Minibinder design against the Nop domain of Arabidopsis Prp31

The starting design is a 67-residue minibinder that lays two helices against a mostly helical face of its target, the Nop domain of the U4/U6 small nuclear ribonucleoprotein Prp31 homolog from Arabidopsis thaliana. All structures and effects on binding described here are computed predictions, not laboratory measurements.

Target sequence: IAPNLSAIVGSAVAAKLMGTAGGLSALAKMPACNVQVLGHKRKNLAGFSSATSQSRVGYLEQTEIYQSTPPGLQARAGRLVAAKSTLAARVDATRGDPLGISGKAFREEIRKKIEKWQE

Starting design: DDDDDDEEIDILFKLDKEFNKILKEIIKEYKKNNDDGDEDDDEILDYIFIRLSLFFMLLIEEFLKNN

Co-folded model of the target and the binder:
């Protein structure tokens, strides 16, 4: 279980991230920029199978925090969510906060920054 | 000031990526020099890697917040 990661991205997205990375430890060893792109599909053939709308949405883009962010700010929010999610995964992988307090704090920091950006 | 928040995240990503790269190189060289056929060390190395990456990321965030 990854309580800090789940506090930011939700249990479903957390499971997708860990599954694609190959486990919680593998996810925690990724740089944040790689976590950001998990779930994005790349085609080696330009323009062919790109009609699949599922492949255009990364896992972090499925989070409530991202989805509730105005479209003009979503790119910035996605980077912030990726940074905090990576940090949370590292806390979870080292069993640093089994109660999820750090994850809740990261989630609130994300919400505060997004609100600041909207003013 | 909104641009300052973006620059902080960009700095964090860049430093996280570079530190991750350095740690992977160190572990790669360590494994080359210490191939004793016992892979139990991989679990310990994974913990150390993640712990150092966590501490470094936290230090960067704290430094940026205080500036």
């Amino acid at each position: 279980i990854a309580p800090n990661l789940s506090a930011i991205v939700g249990s479903a997205v957390a499971a997708k991230l860990m599954g694609t990375a190959g486990g919680l430890s593998a996810l925690a060893k990724m740089p944040a920029c790689n976590v950001q792109v998990l779930g994005h599909k790349r085609k080696n053939l330009a323009g062919f199978s790109s009609a699949t709308s599922q492949s255009r949405v990364g896992y972090l883009e499925q989070t409530e925090i991202y989805q509730s962010t105005p479209p003009g700010l979503q790119a910035r929010a996605g980077r912030l969510v990726a940074a905090k999610s990576t940090l949370a995964a590292r806390v979870d992988a080292t069993r640093g906060d089994p109660l999820g307090i750090s994850g809740k704090a990261f989630r609130e920091e994300i919400r505060k920054k997004i609100e600041k950006w909207q003013e | 000031d909104d641009d300052d928040d973006d620059e902080e995240i960009d700095i964090l990503f860049k430093l996280d990526k570079e530190f991750n790269k350095i740690l992977k190189e160190i572990i790669k060289e360590y494994k080359k020099n210490n191939d004793d056929g016992d892979e139990d060390d991989d679990e310990i190395l994974d913990y150390i890697f993640i712990r150092l990456s966590l501490f470094f990321m936290l230090l960067i965030e704290e430094f940026l917040k205080n500036n």

The acidic beginning of binder helix 1 faces the target's Arg76, Arg79, Lys113 and Lys116, and the helix runs on past the target loop at Met30 and Pro31. Helix 2 returns alongside it, covering target Lys29, Thr94, Arg90 and Leu87. Edits always refer to the binder. Each set is applied to the working design, meaning the best so far, and compared with it.

1. The design with N20H, K21S, D38S and Y47F performs about like the start in silico. In helix 1, binder His20 keeps the hydrogen bond that Asn20 makes to the backbone of target Lys29, and its ring extends the packing from target Pro31 to Lys29 and Met30. Binder Phe47 rests on target Thr94 as the tyrosine does, while positions 21 and 38 make no lasting contact. Binder Asp46 and Phe49 stop packing against target Lys29, which may offset the gain. The edits are dropped.

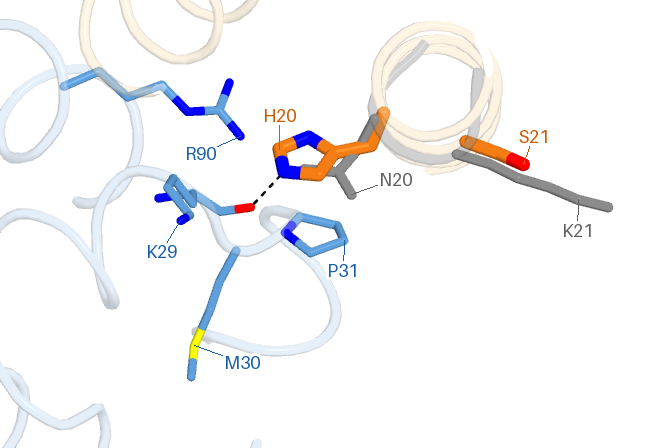
N20H and K21S near target Lys29, Met30 and Pro31, with old side chains in gray, new ones in orange and target residues in blue. In every panel, a dashed line is a polar contact in that particular model; the text counts only contacts that most of the models share.

2. K17A with N20Q leaves the predicted stability of the complex about the same. Shortening binder Lys17 removes its contact with target Cys33, and the alanine only grazes target Pro31. Binder Gln20 offers the same amide group as asparagine and repeats its contacts with target Lys29 and Pro31. Neither edit is kept.

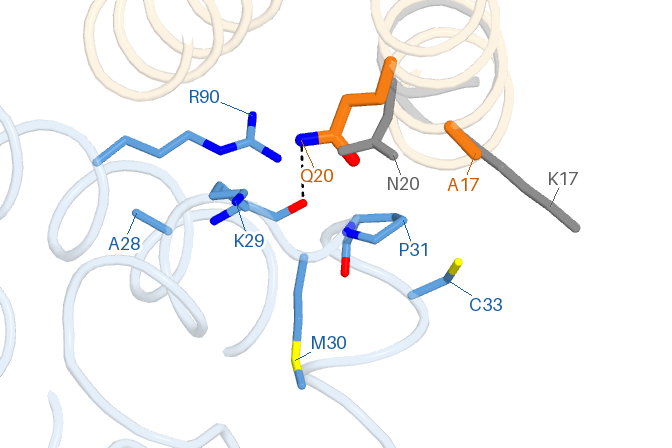
K17A and N20Q beside target Lys29, Pro31 and Cys33.

3. Pairing N20Q with R51T also makes no clear difference in silico. Binder Gln20 again preserves the backbone hydrogen bond, and position 51 in helix 2 only brushes target Thr94 as either arginine or threonine. The start remains the working design.

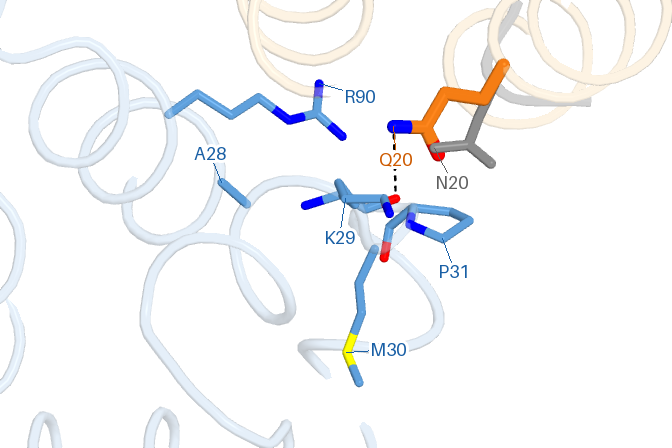
N20Q with target Lys29, Met30 and Pro31.

4. K24R and I44K are predicted neither to stabilize nor to destabilize the complex. Binder Lys24, in helix 1, hardly reaches target Lys29, whereas the longer arginine donates a hydrogen bond to its backbone. Binder position 44 stays off the interface. Contacts lost elsewhere, including that of binder Ile9 with target Trp117, may balance the new bond. Both edits are set aside.

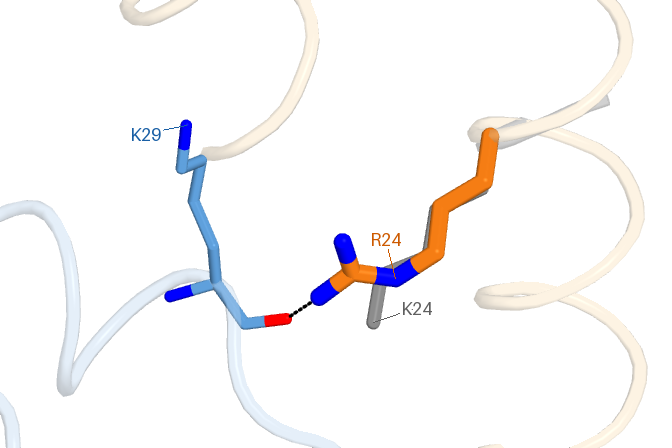
K24R next to target Lys29.

5. With D41I and M57F, the design comes out level with the start in silico. Binder Met57, in helix 2, lies against target Ala83 and Leu87. Phenylalanine covers the same nonpolar patch and also reaches target Ala32, but binder Ile9 loses touch with target Leu80 and Trp117. Binder position 41 has no regular partner. The working design is unchanged.

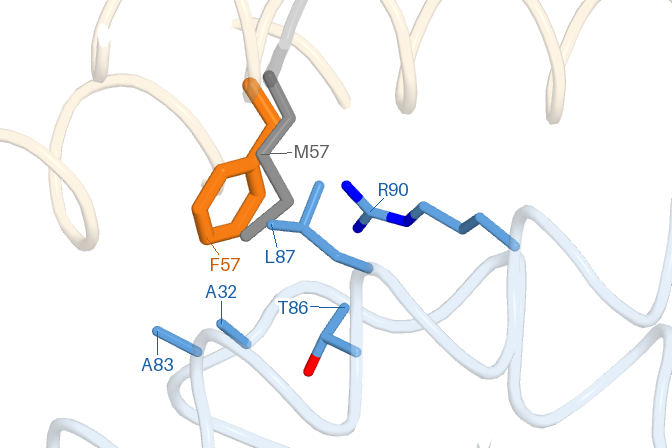
M57F among target Ala32, Ala83 and Leu87.

6. The design carrying D10K and K24R slightly outperforms the start in silico. Binder Arg24 again bonds to the backbone of target Lys29. In helix 1, binder Asp10 gives up a salt bridge to target Arg79, and the lysine packs against that arginine, bringing two positive charges close. That would normally be unfavorable, so the contacts do not readily explain the gain. K24R brought no benefit in design 4, which hints at a role for D10K, though it is never tested alone. Both edits enter the working design.

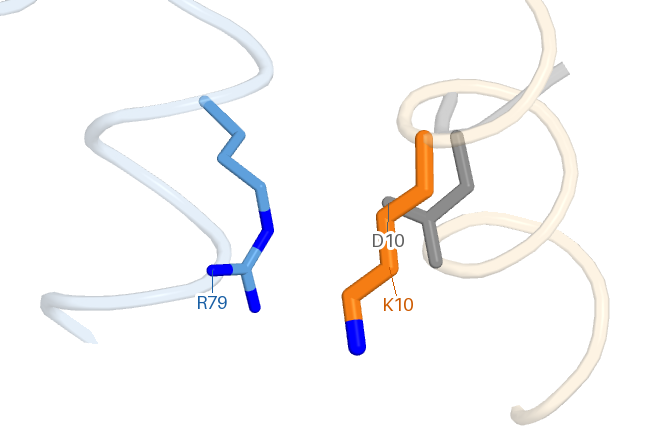
D10K facing target Arg79.

7. I9M, N20Q, I22F and M57F together match the working design in silico. Binder Met9 takes over the isoleucine's packing against target Arg79 and Leu80, and binder Gln20 behaves as before. Binder Phe57 trades the methionine's contact with target Thr86 for one with Ala32, while binder position 22 does not engage the target. These swaps largely conserve side-chain character, which may be why little changes. None is carried forward.

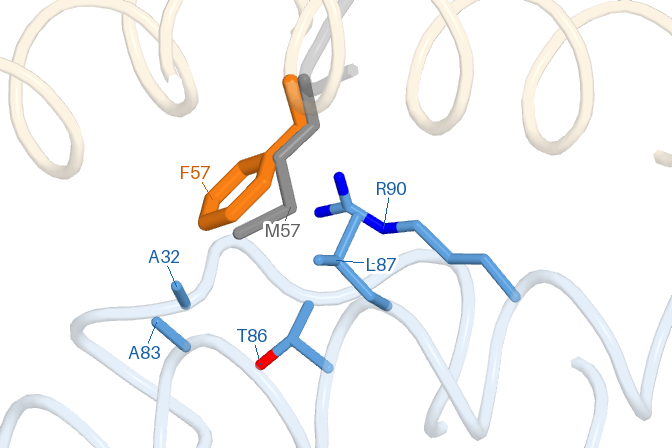
M57F with target Ala32, Ala83, Thr86 and Leu87.

8. The combination of D1S, D5E, I9L and Y47F is predicted to stabilize the complex. In the working design, binder Asp5 simply leans on target Trp117. Glutamate, one methylene longer, hydrogen-bonds to that tryptophan and forms a salt bridge with target Lys116. Binder Leu9 keeps the packing against target Arg79 and Leu80, binder Phe47 stays on target Thr94, and position 1 remains free. The longer reach of binder Glu5 is a plausible cause, but its share cannot be separated from the rest. All four edits are adopted.

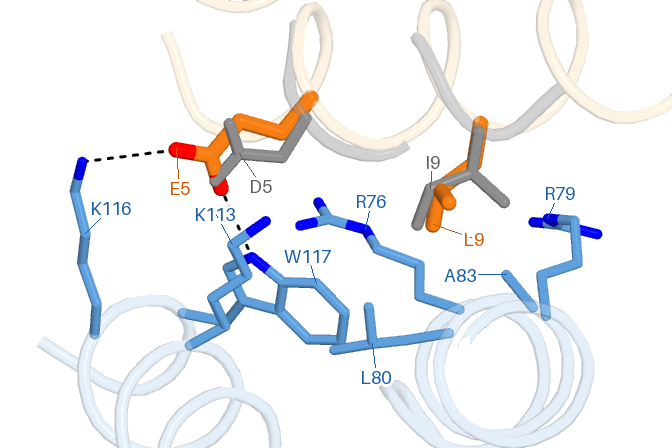
D5E and I9L with target Arg79, Leu80, Lys116 and Trp117.

9. A design with R24S, L54N, M57N and E61L underperforms by a wide margin in silico. It cannot be placed reliably on the target, so only the old contacts can be read. Binder Leu54 packs against target Arg90 and Val91, and binder Met57 against target Ala83, Thr86 and Leu87. Asparagines here would probably shed water without finding good hydrogen-bond partners. The edits also remove the side chains that bond to the backbone of target Lys29 and pair with target Lys84. Any of these losses could contribute, and the set is discarded.

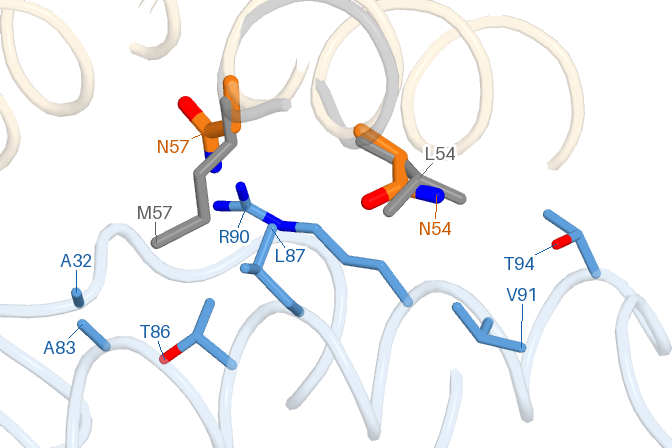
L54N and M57N shown with target Ala83, Leu87, Arg90 and Val91.

10. D2M plus S53W is predicted to destabilize the complex. Binder Ser53, in helix 2, sits against target Arg90 and shares a backbone hydrogen bond with it. Tryptophan spreads onto target Lys29, Met30 and Pro31 but loses that bond, perhaps because its bulk shifts the helix. Binder Met2 retains the aspartate's contact with target Trp117 and adds one with target Arg76, whose salt bridge to binder Asp3 disappears. Either edit could be responsible, and neither is retained.

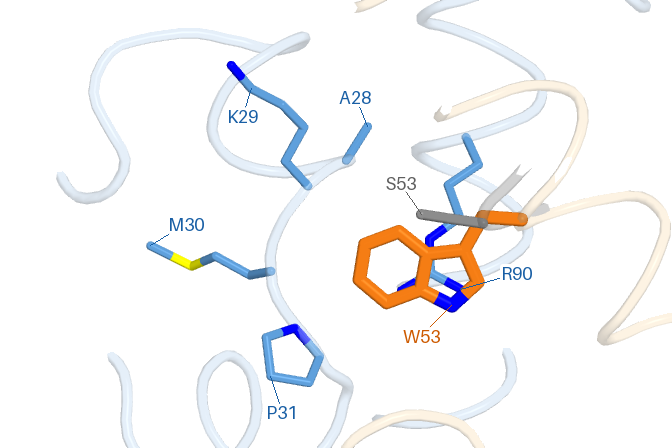
S53W beside target Lys29, Met30, Pro31 and Arg90.

11. With R51T and I60A, the new design outperforms the working design in silico. Binder Arg51 packs against target Thr94 at this stage, and the shorter threonine scarcely meets it. Binder position 60, also in helix 2, has no consistent target contact before or after. The contacts do not account for the improvement. R51T was part of the neutral design 3, so I60A or the changed background may matter. Both edits are carried forward.

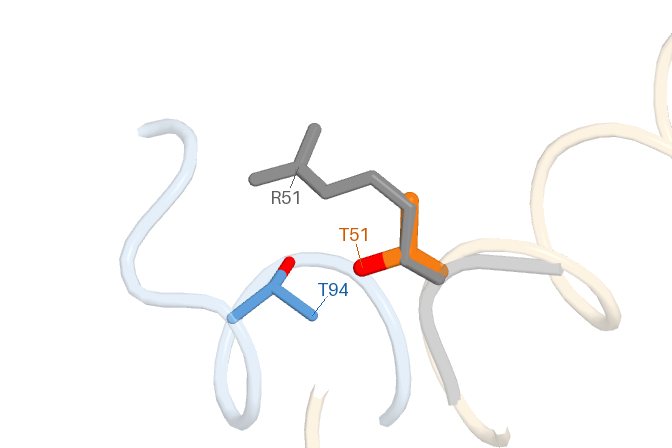
R51T near target Thr94.

12. I44K and L54A have little net effect on predicted stability. Binder Ala54 still touches target Arg90 but cannot reach target Val91 as leucine does, and binder position 44 again makes no contact. A large side chain therefore seems unnecessary at position 54. The working design stays as it is.

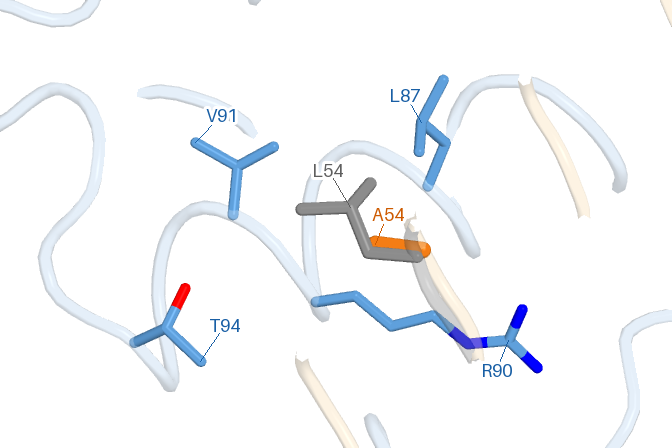
L54A with target Arg90 and Val91.

13. F13E and L54E are predicted to destabilize the complex severely, and no dependable bound arrangement emerges. Binder Phe13, in helix 1, normally nestles among target Ala32, Cys33, Arg79 and Ala83, while binder Leu54 covers target Arg90 and Val91. Although each site includes an arginine, both are otherwise nonpolar, and burying a carboxylate probably costs more than the nearby charge repays. The two effects cannot be told apart, and both edits are rejected.

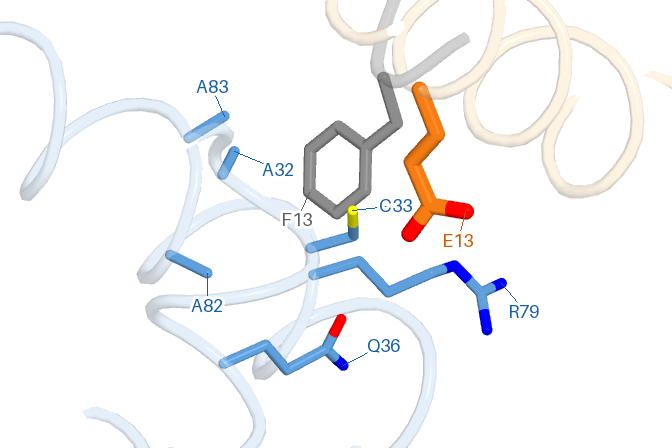
F13E shown with target Ala32, Cys33, Arg79 and Ala83.

14. The design with D3E and E61S underperforms in silico. Binder Asp3 forms a salt bridge with target Arg76, which Glu3 only skims despite having the same charge. Near the end of helix 2, binder Glu61 pairs with target Lys84, though it also lies close to the like charge of target Glu109. Serine reaches neither. The loss of these salt bridges is a likely explanation, and the edits are not kept.

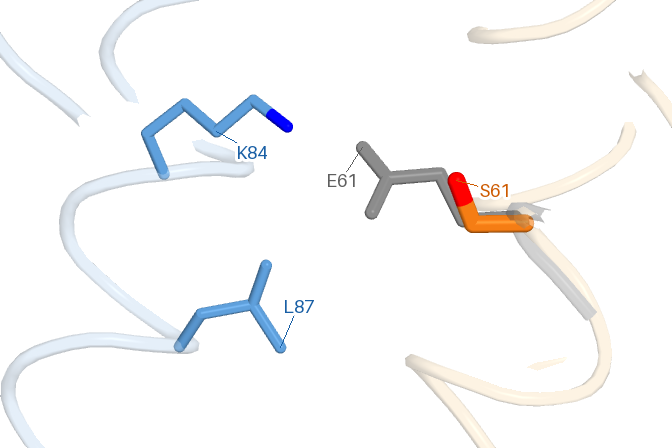
E61S near target Lys84 and Leu87.

15. E5D, D42S, M57F and E62K give a design that greatly underperforms in silico. Binder Asp5 pairs with target Lys113 in place of the glutamate's bonds to target Lys116 and Trp117. Binder Phe57 covers target Ala83 and Leu87 as methionine does, and it was tolerated in designs 5 and 7. Binder positions 42 and 62 have no stable contacts, but their edits make the binder less negative against a basic surface. That shift and the shorter side chain at position 5 are reasonable suspects, though neither is isolated. The set is dropped.

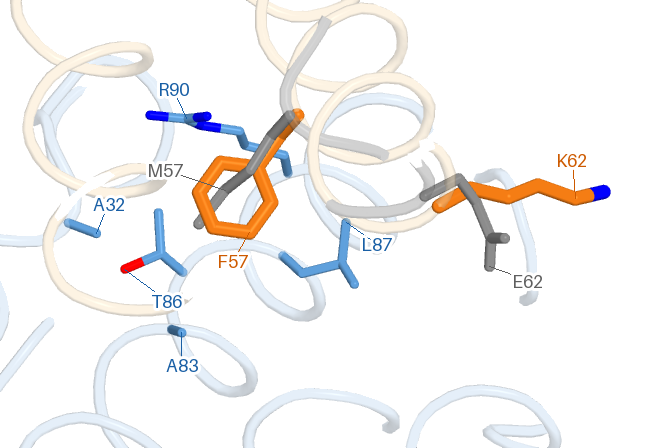
M57F and E62K with target Ala83, Thr86 and Leu87.

16. D3W with K17F is about even with the working design in silico. Binder Trp3 gives up the aspartate's salt bridge to target Arg76, while binder Phe17 keeps the lysine's contact with target Cys33 and adds target Pro31. The changes may cancel, or that salt bridge may matter little, which would point to E61S in design 14. Neither edit is adopted.

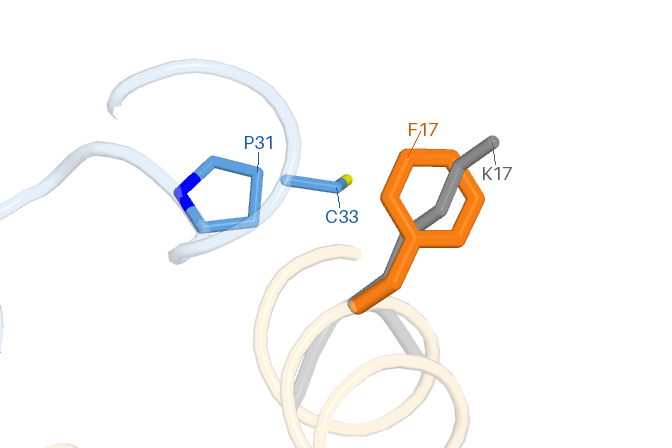
K17F against target Pro31 and Cys33.

The best design overall is design 11, which carries D1S, D5E, I9L, D10K, K24R, Y47F, R51T and I60A. It far outperforms the start in silico, and its interface is predicted with moderate confidence.

Final design: SDDDEDEELKILFKLDKEFNKILREIIKEYKKNNDDGDEDDDEILDFIFITLSLFFMLLAEEFLKNN

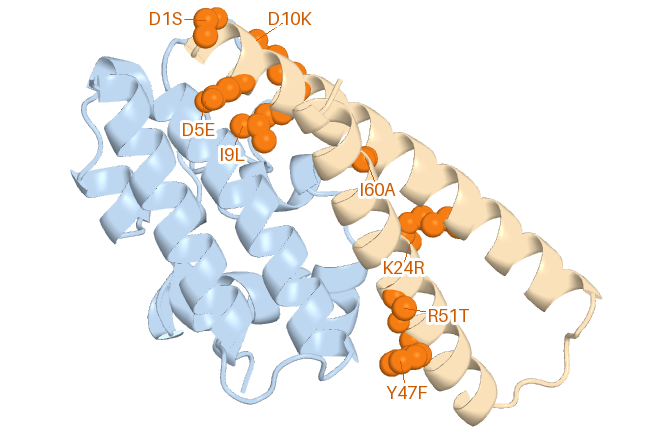
The final complex, with the target in pale blue, the binder in pale orange and side chains that differ from the start as orange spheres.

The predictions favor a binder with a nonpolar center. On helix 1, binder Leu9 lies against target Arg79 and Leu80, and binder Phe13 fills the site around target Ala32, Cys33 and Ala83. On helix 2, binder Phe47, Ile50, Leu54, Met57 and Leu58 cover the target helix from Thr94 back to Ala83, although positions 50 and 58 are never varied. Size is somewhat flexible, since designs with Met9, Ala54 or Phe57 hold their level.

Around that center, the predictions favor acidic side chains that reach the target's basic ones, notably binder Glu5 at target Lys116 and binder Glu61 at target Lys84. The unedited binder Asp16 likewise pairs with target Arg90. Hydrogen-bond donors at binder positions 20 and 24 meet the backbone of target Lys29, with asparagine, glutamine or histidine all serving at 20. The changes to avoid, each seen only alongside other edits, are polar or charged residues at binder positions 13, 54 and 57, a bulky residue at 53, loss of the acid at 61, and shortening Glu5 while removing negative charge elsewhere.